# A minibinder against RimP, change by change

The target is ribosome maturation factor RimP from an Acidobacteriota bacterium.

Target sequence: MTEAANGVAEVASRGAAGGEVPAAVLRRVCGLLDECAIPFQLTGDVAAAAYGAPRPIRRGELFIAAEHVPALLRRAEEHVVDYPWRRRDDAWDRVALSLSFDGVTIDVCIAEAARLREAATGAWREAAIDPAGSVTVKVRGVEAPVMPRRQLLDQKRRLDREVDRQDLRDLAREDP

Starting binder: MSVEVKPVKFPDGSVGFQVFYKGELIAKIEIDDPEDINEKARELERELESDDPWKIIELLQKYRR

In silico complex, binder last:
Amino acid sequence: MTEAANGVAEVASRGAAGGEVPAAVLRRVCGLLDECAIPFQLTGDVAAAAYGAPRPIRRGELFIAAEHVPALLRRAEEHVVDYPWRRRDDAWDRVALSLSFDGVTIDVCIAEAARLREAATGAWREAAIDPAGSVTVKVRGVEAPVMPRRQLLDQKRRLDREVDRQDLRDLAREDP
Amino acid sequence: MSVEVKPVKFPDGSVGFQVFYKGELIAKIEIDDPEDINEKARELERELESDDPWKIIELLQKYRR
């Protein structure tokens, strides 16, 4: 089989080899948060896919308010693989915990502690994510609360990484 | 008091502390070689005490392993 992956992500964190986040894992984490009555929204790859981005979902990430962290850690104790720690790279400065389902990691970010770096200025700004302000969209057969479309596109314009520009092109097509 | 810190031996044999907020486990931390692990736990309780779980999470960041 001829591989045609030239120009695909060149540097990826060593984790799930070639793995996409399974729909079953998305269903499990959404179900868990619903059972806990925790308002949340999925962002990043999942939100892009929900609005029609054709690229695979490589990461599962979502936001909750800090007040819900203790209850989530208790209810998901068997799934916790990382406690709330600051994670900073060139684009994001945020606090997150991590859950694992069948070896697939879902990052749960704390909305009050999320800052992003605007590419045009280099300035760090609050991401201003309201976990309760989600929109429910079917993605991979799962009814999932995701970041509103307009907010997602605005966030991608601010981040302006190669993957964000790809998503902006794909999601700007006339037939969403 | 909203915060409780308990010394613990983790399953891999390492020693550390569990941090509870209102009875809910919110962190596991390791601190190198405390002279008195029980006294260190009480010091941590006083340092981390807050009615705001976000403040506790912020304070915990300096103990990242």

All structures and binding effects described here are computed predictions, not measurements.

## 1. I26->V

In silico, the I26->V mutant's affinity declines relative to the starting design. The change trims a methyl group from the binder's third strand. Neither version docks convincingly, so no contact explains the drop.

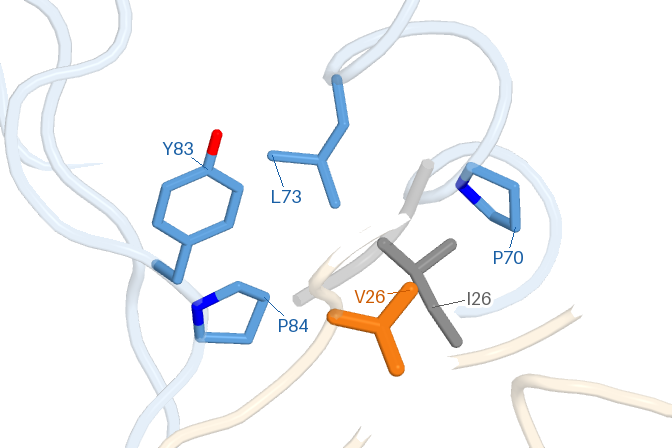
I26->V near target P70, L73, Y83 and P84, with the old side chain gray, the new one orange and target residues blue. In every panel, a dashed line is a polar contact in that particular model; the text goes by what most predictions agree on, which may be fewer bonds.

## 2. W54->L

With W54->L, predicted binding ends up far better. The binder now settles into a defined pose, with L54, in its second helix, resting against target A66 and E112. Perhaps leucine fits where the bulky indole could not. This mutant becomes the current lead.

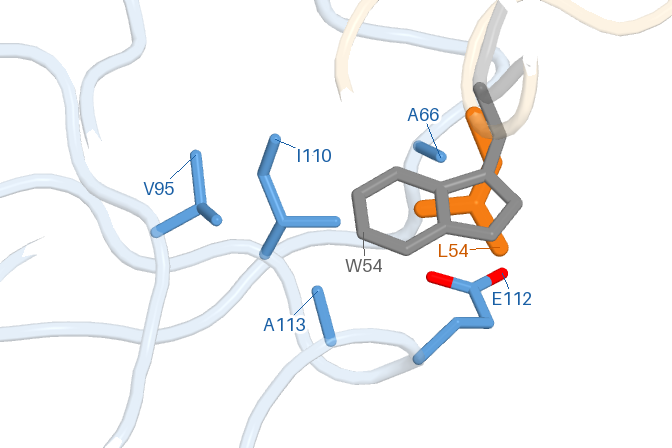
W54->L with target A66, V95, I110, E112 and A113.

## 3. I57->L

Consider I57->L, which badly hurts predicted binding. In the current lead, I57 of the second helix sits against target V69, P84 and I110; with leucine, no reliable pose remains. The two are isomers, so this hydrophobic patch seems sensitive to where the side chain branches.

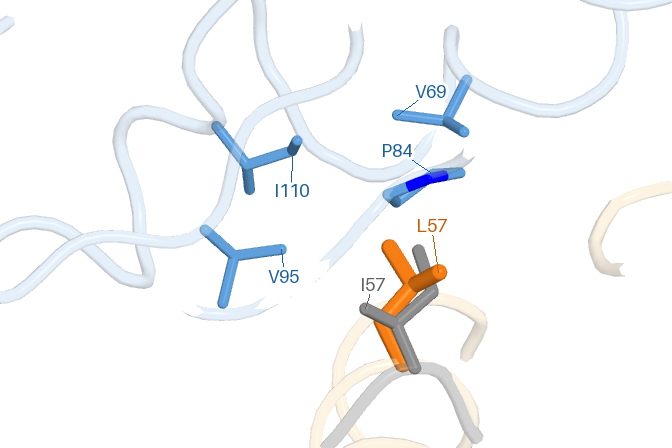
I57->L with target V69, P84, V95 and I110.

## 4. L60->I + Q61->D

For L60->I + Q61->D, the computed outcome is strongly negative. Either residue at binder position 60 only grazes target W85. Q61, however, hydrogen-bonds to the target backbone at P84 and R86 and lies against W85 and R86, whereas D61 keeps just the R86 packing. Aspartate is shorter and lacks an amide donor, making it the likelier culprit, though the changes are not separated.

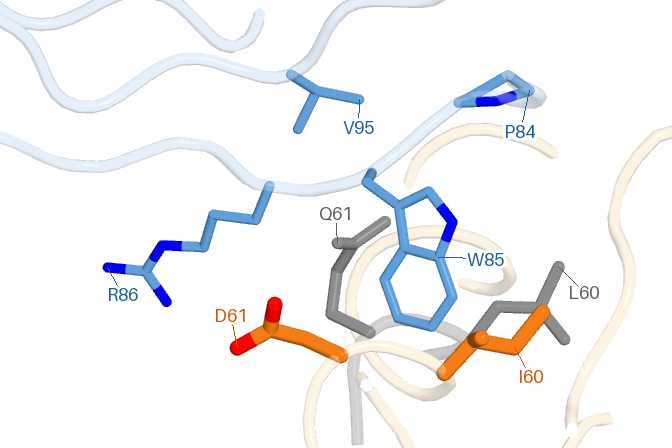
L60->I + Q61->D with target P84, W85, R86 and V95.

## 5. Y63->R + R64->F

The Y63->R + R64->F mutant looks like a step backward in predicted affinity. At the binder's C-terminal end, Y63 brushes target W85, while R64 packs against it and hydrogen-bonds to the R86 backbone. Neither replacement holds a contact. The pose shifts, and Q61 loses its bond to target P84, suggesting that this end helps position the helix.

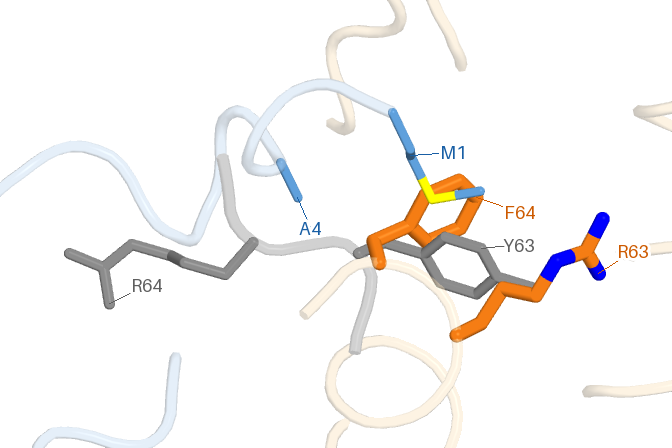
Y63->R + R64->F with target M1 and A4, the old binder overlaid on the new pose.

## 6. E24->D

One would expect the E24->D mutant to bind far more tightly than the current lead. Both acids, on the third strand, pack against target P70 and R74, but aspartate also forms a salt bridge with R74. The shorter side chain apparently places its carboxylate better. D24 is carried forward.

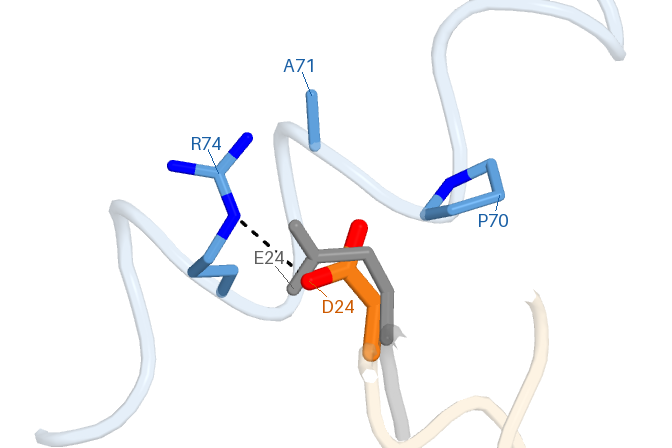
E24->D with target P70, A71 and R74.

## 7. E58->L

The E58->L mutant's modelled affinity is on par with the current lead's. E58, in the second helix, has no lasting target contact, and leucine only skims target V95 and A113, probably burying too little surface to matter. The change is not kept.

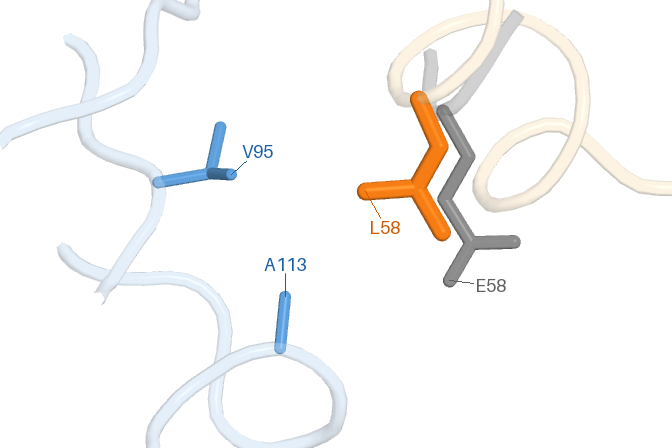
E58->L with target V95 and A113.

## 8. I31->A + I56->V

As for I31->A + I56->V, the binder is predicted to bind better. Neither loop position 31 nor helix position 56 steadily touches the target, before or after, and binder P53 actually loses packing against target P70. The contacts leave the gain unexplained. Both changes enter the current lead.

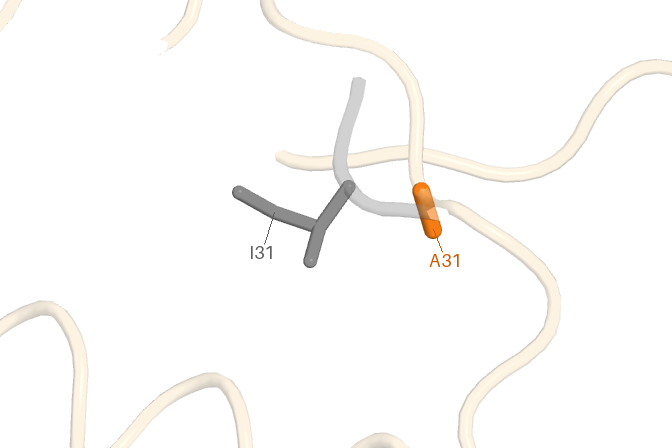
I31->A, with no target residue near enough to draw.

## 9. D24->Y + Q61->D

Take D24->Y + Q61->D: it severely weakens predicted binding, and the mutant has no credible pose. Tyrosine removes the charge that pairs with target R74, while aspartate replaces the amide that bonds to the backbone of target P84 and R86. Either loss could be responsible.

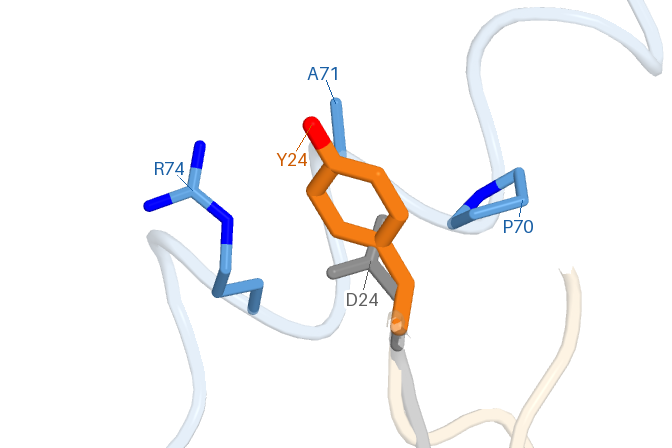
D24->Y with target P70, A71 and R74.

## 10. V8->A + E45->Q

Computed against the current lead, V8->A + E45->Q comes out flat. These positions, in the binder's first strand and first helix, stay out of steady contact with RimP, so the smaller side chain and lost charge plausibly go unnoticed. Neither is retained.

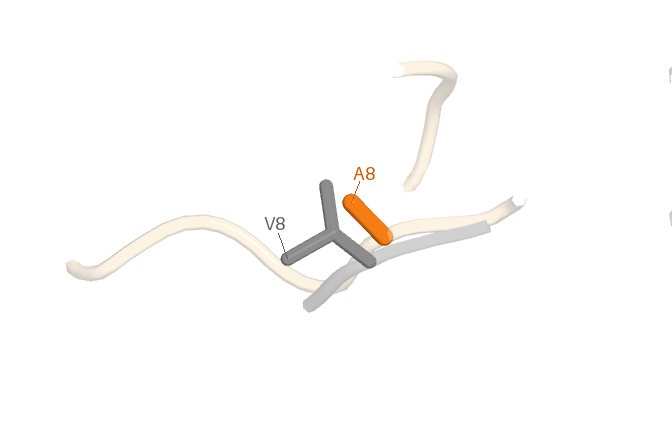
V8->A, with no target residue within drawing range.

## 11. I26->V + R64->Q

In the model, I26->V + R64->Q looks like a wash. V26 covers target P70 and L73 as isoleucine does, and Q64 preserves both the W85 packing and the hydrogen bond to the target's R86 backbone. Position 64 therefore seems not to need a charge. Valine is tolerated in this pairing, unlike in the poorly docked starting design, but the current lead stands.

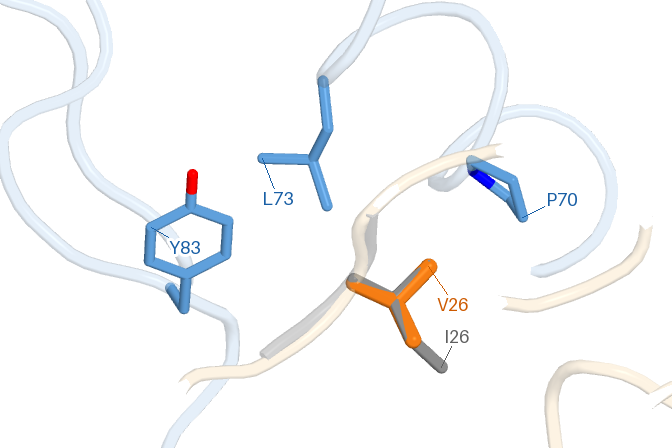
I26->V with target P70, L73 and Y83.

## 12. L60->Y + Q61->F

The L60->Y + Q61->F mutant is expected to bind far more weakly, and no dependable pose emerges. Phenylalanine cannot reproduce Q61's hydrogen bonds to the target backbone, and two aromatic rings may crowd target W85, which L60 only lightly touches. Their separate effects are unknown.

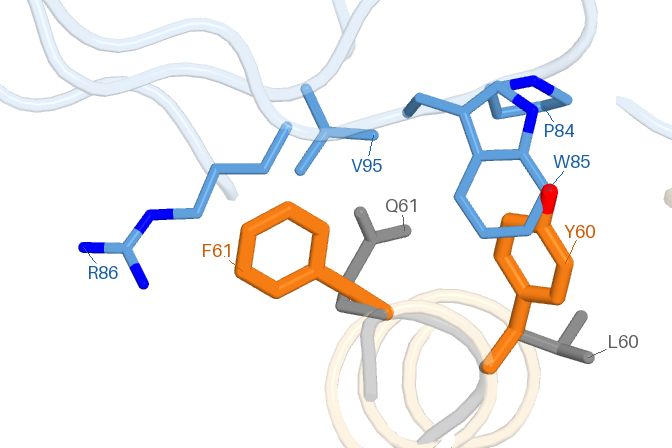
L60->Y + Q61->F with target P84, W85, R86 and V95, the mutant overlaid on the earlier pose.

## 13. P53->V + E58->L

In silico, P53->V + E58->L improves affinity over the current lead. P53, early in the second helix, only glances off target A66, E67 and P70, whereas valine packs against A66 and P70. L58 again just skims target V95 and A113. Binder Q61 gains packing on V95, while Y21 loses it on P70. Since E58->L alone was neutral in an earlier lead, valine's closer hydrophobic fit is the likelier source of the gain. Both are kept.

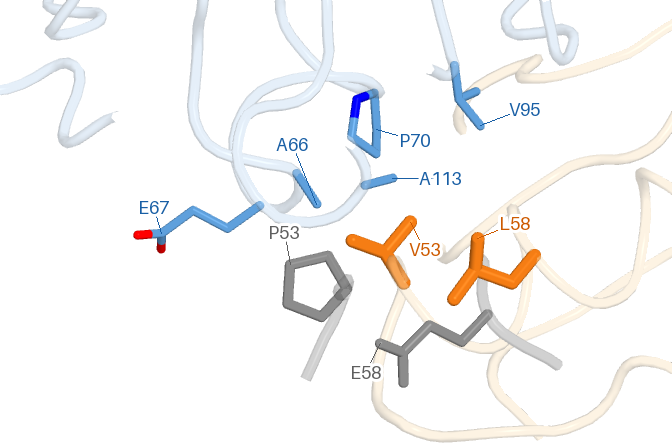
P53->V + E58->L with target A66, E67, P70, V95 and A113.

## 14. D36->S

With D36->S, predicted binding ends up about where it was. Neither residue at this binder loop position holds a target contact, which fits the indifference to losing a charge. D36 stays.

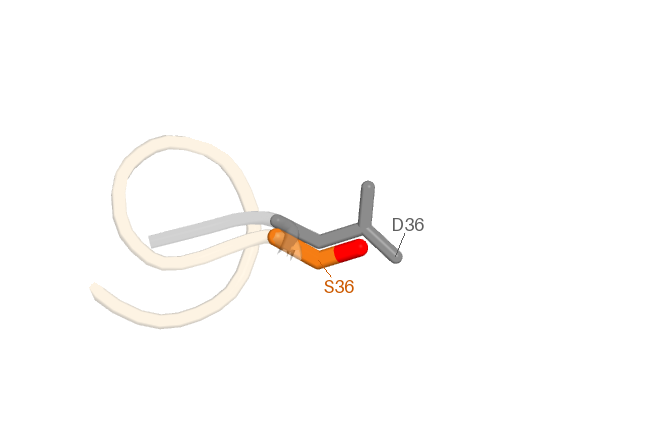
D36->S, with no target residue close enough to show.

## 15. D24->N + I26->A

Now D24->N + I26->A, which does heavy damage to predicted binding. Neutral N24 still packs on target P70, but offers R74 a hydrogen bond in place of the salt bridge. A26 only grazes target P70 and L73, which isoleucine packs against, along with Y83 and P84. Both of the strand's holds loosen together, so the blame cannot be divided.

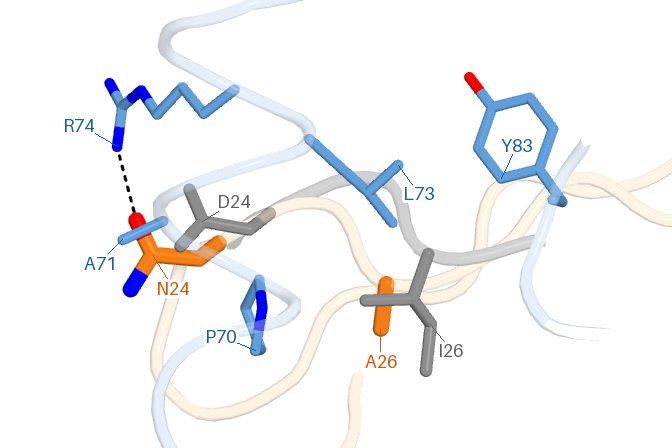
D24->N + I26->A with target P70, A71, L73, R74 and Y83.

## 16. I26->K

For I26->K, the computed result is sharply negative, with no trustworthy pose left. Lysine brings a positive charge to the nonpolar surface of target P70 and L73, near R74. The cost of burying that charge probably contributes, as does losing isoleucine's packing.

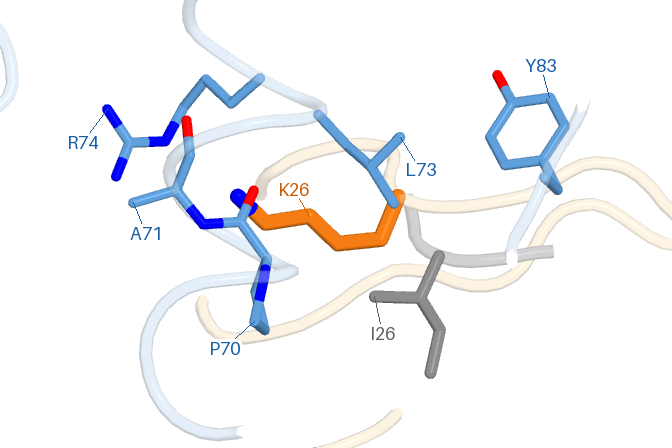
I26->K with target P70, A71, L73, R74 and Y83, the mutant overlaid on the earlier pose.

## 17. D24->E + I26->F

The D24->E + I26->F mutant looks like a long step backward in modelled binding. E24 keeps a salt bridge to target R74 here but loses the P70 packing, while F26 adds target V69 to its P70 and L73 contacts. The contacts alone hardly explain so large a drop. Glutamate already fared much worse than aspartate at this position, and the ring may also be too bulky.

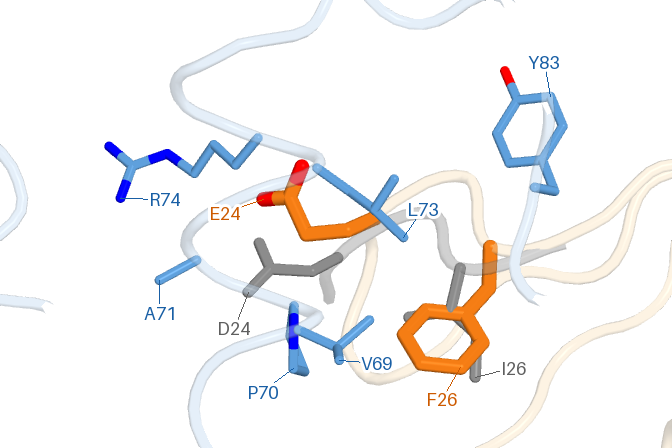
D24->E + I26->F with target V69, P70, A71, L73, R74 and Y83.

## What RimP wants from a binder

The best design overall is mutant 13, which carries E24->D + I31->A + P53->V + W54->L + I56->V + E58->L. It has a confidently modelled interface and is predicted to bind far better than the start.

Final binder: MSVEVKPVKFPDGSVGFQVFYKGDLIAKIEADDPEDINEKARELERELESDDVLKVILLLQKYRR

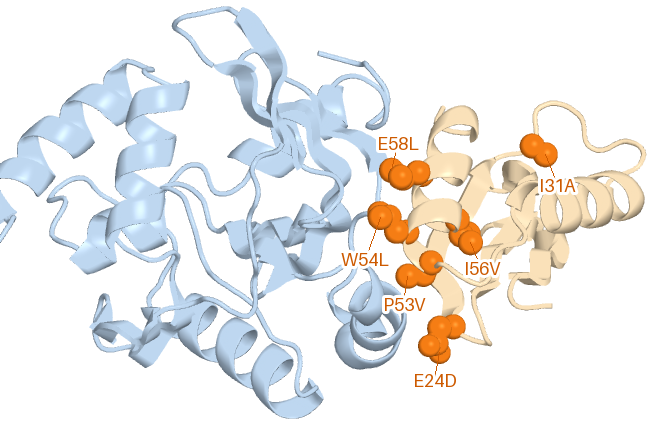
The final complex, with the target pale blue, the binder pale orange and side chains that differ from the start as orange spheres.

On the binder's third strand, the predictions favor a short acid, D24, paired with target R74, and a medium, branched hydrophobe, I26, against target P70 and L73. Binder L25 and K28 both rest on target Y83, though neither was varied.

Along the second helix, they favor compact aliphatic side chains: V53 on target A66 and P70, L54 on A66 and E112, and I57 on V69 and I110. Q61 supplies an amide for the target backbone at P84 and R86; every mutant replacing it fares far worse, though always alongside another change. Just beyond, position 64 appears to suit a long polar residue, arginine or glutamine, against target W85.

The predictions argue against tryptophan at binder position 54, leucine at 57, lysine at 26 and glutamate at 24. With less certainty, because the changes came in pairs, they also disfavor a neutral residue at 24, alanine or phenylalanine at 26, aspartate or phenylalanine at 61, and phenylalanine at 64.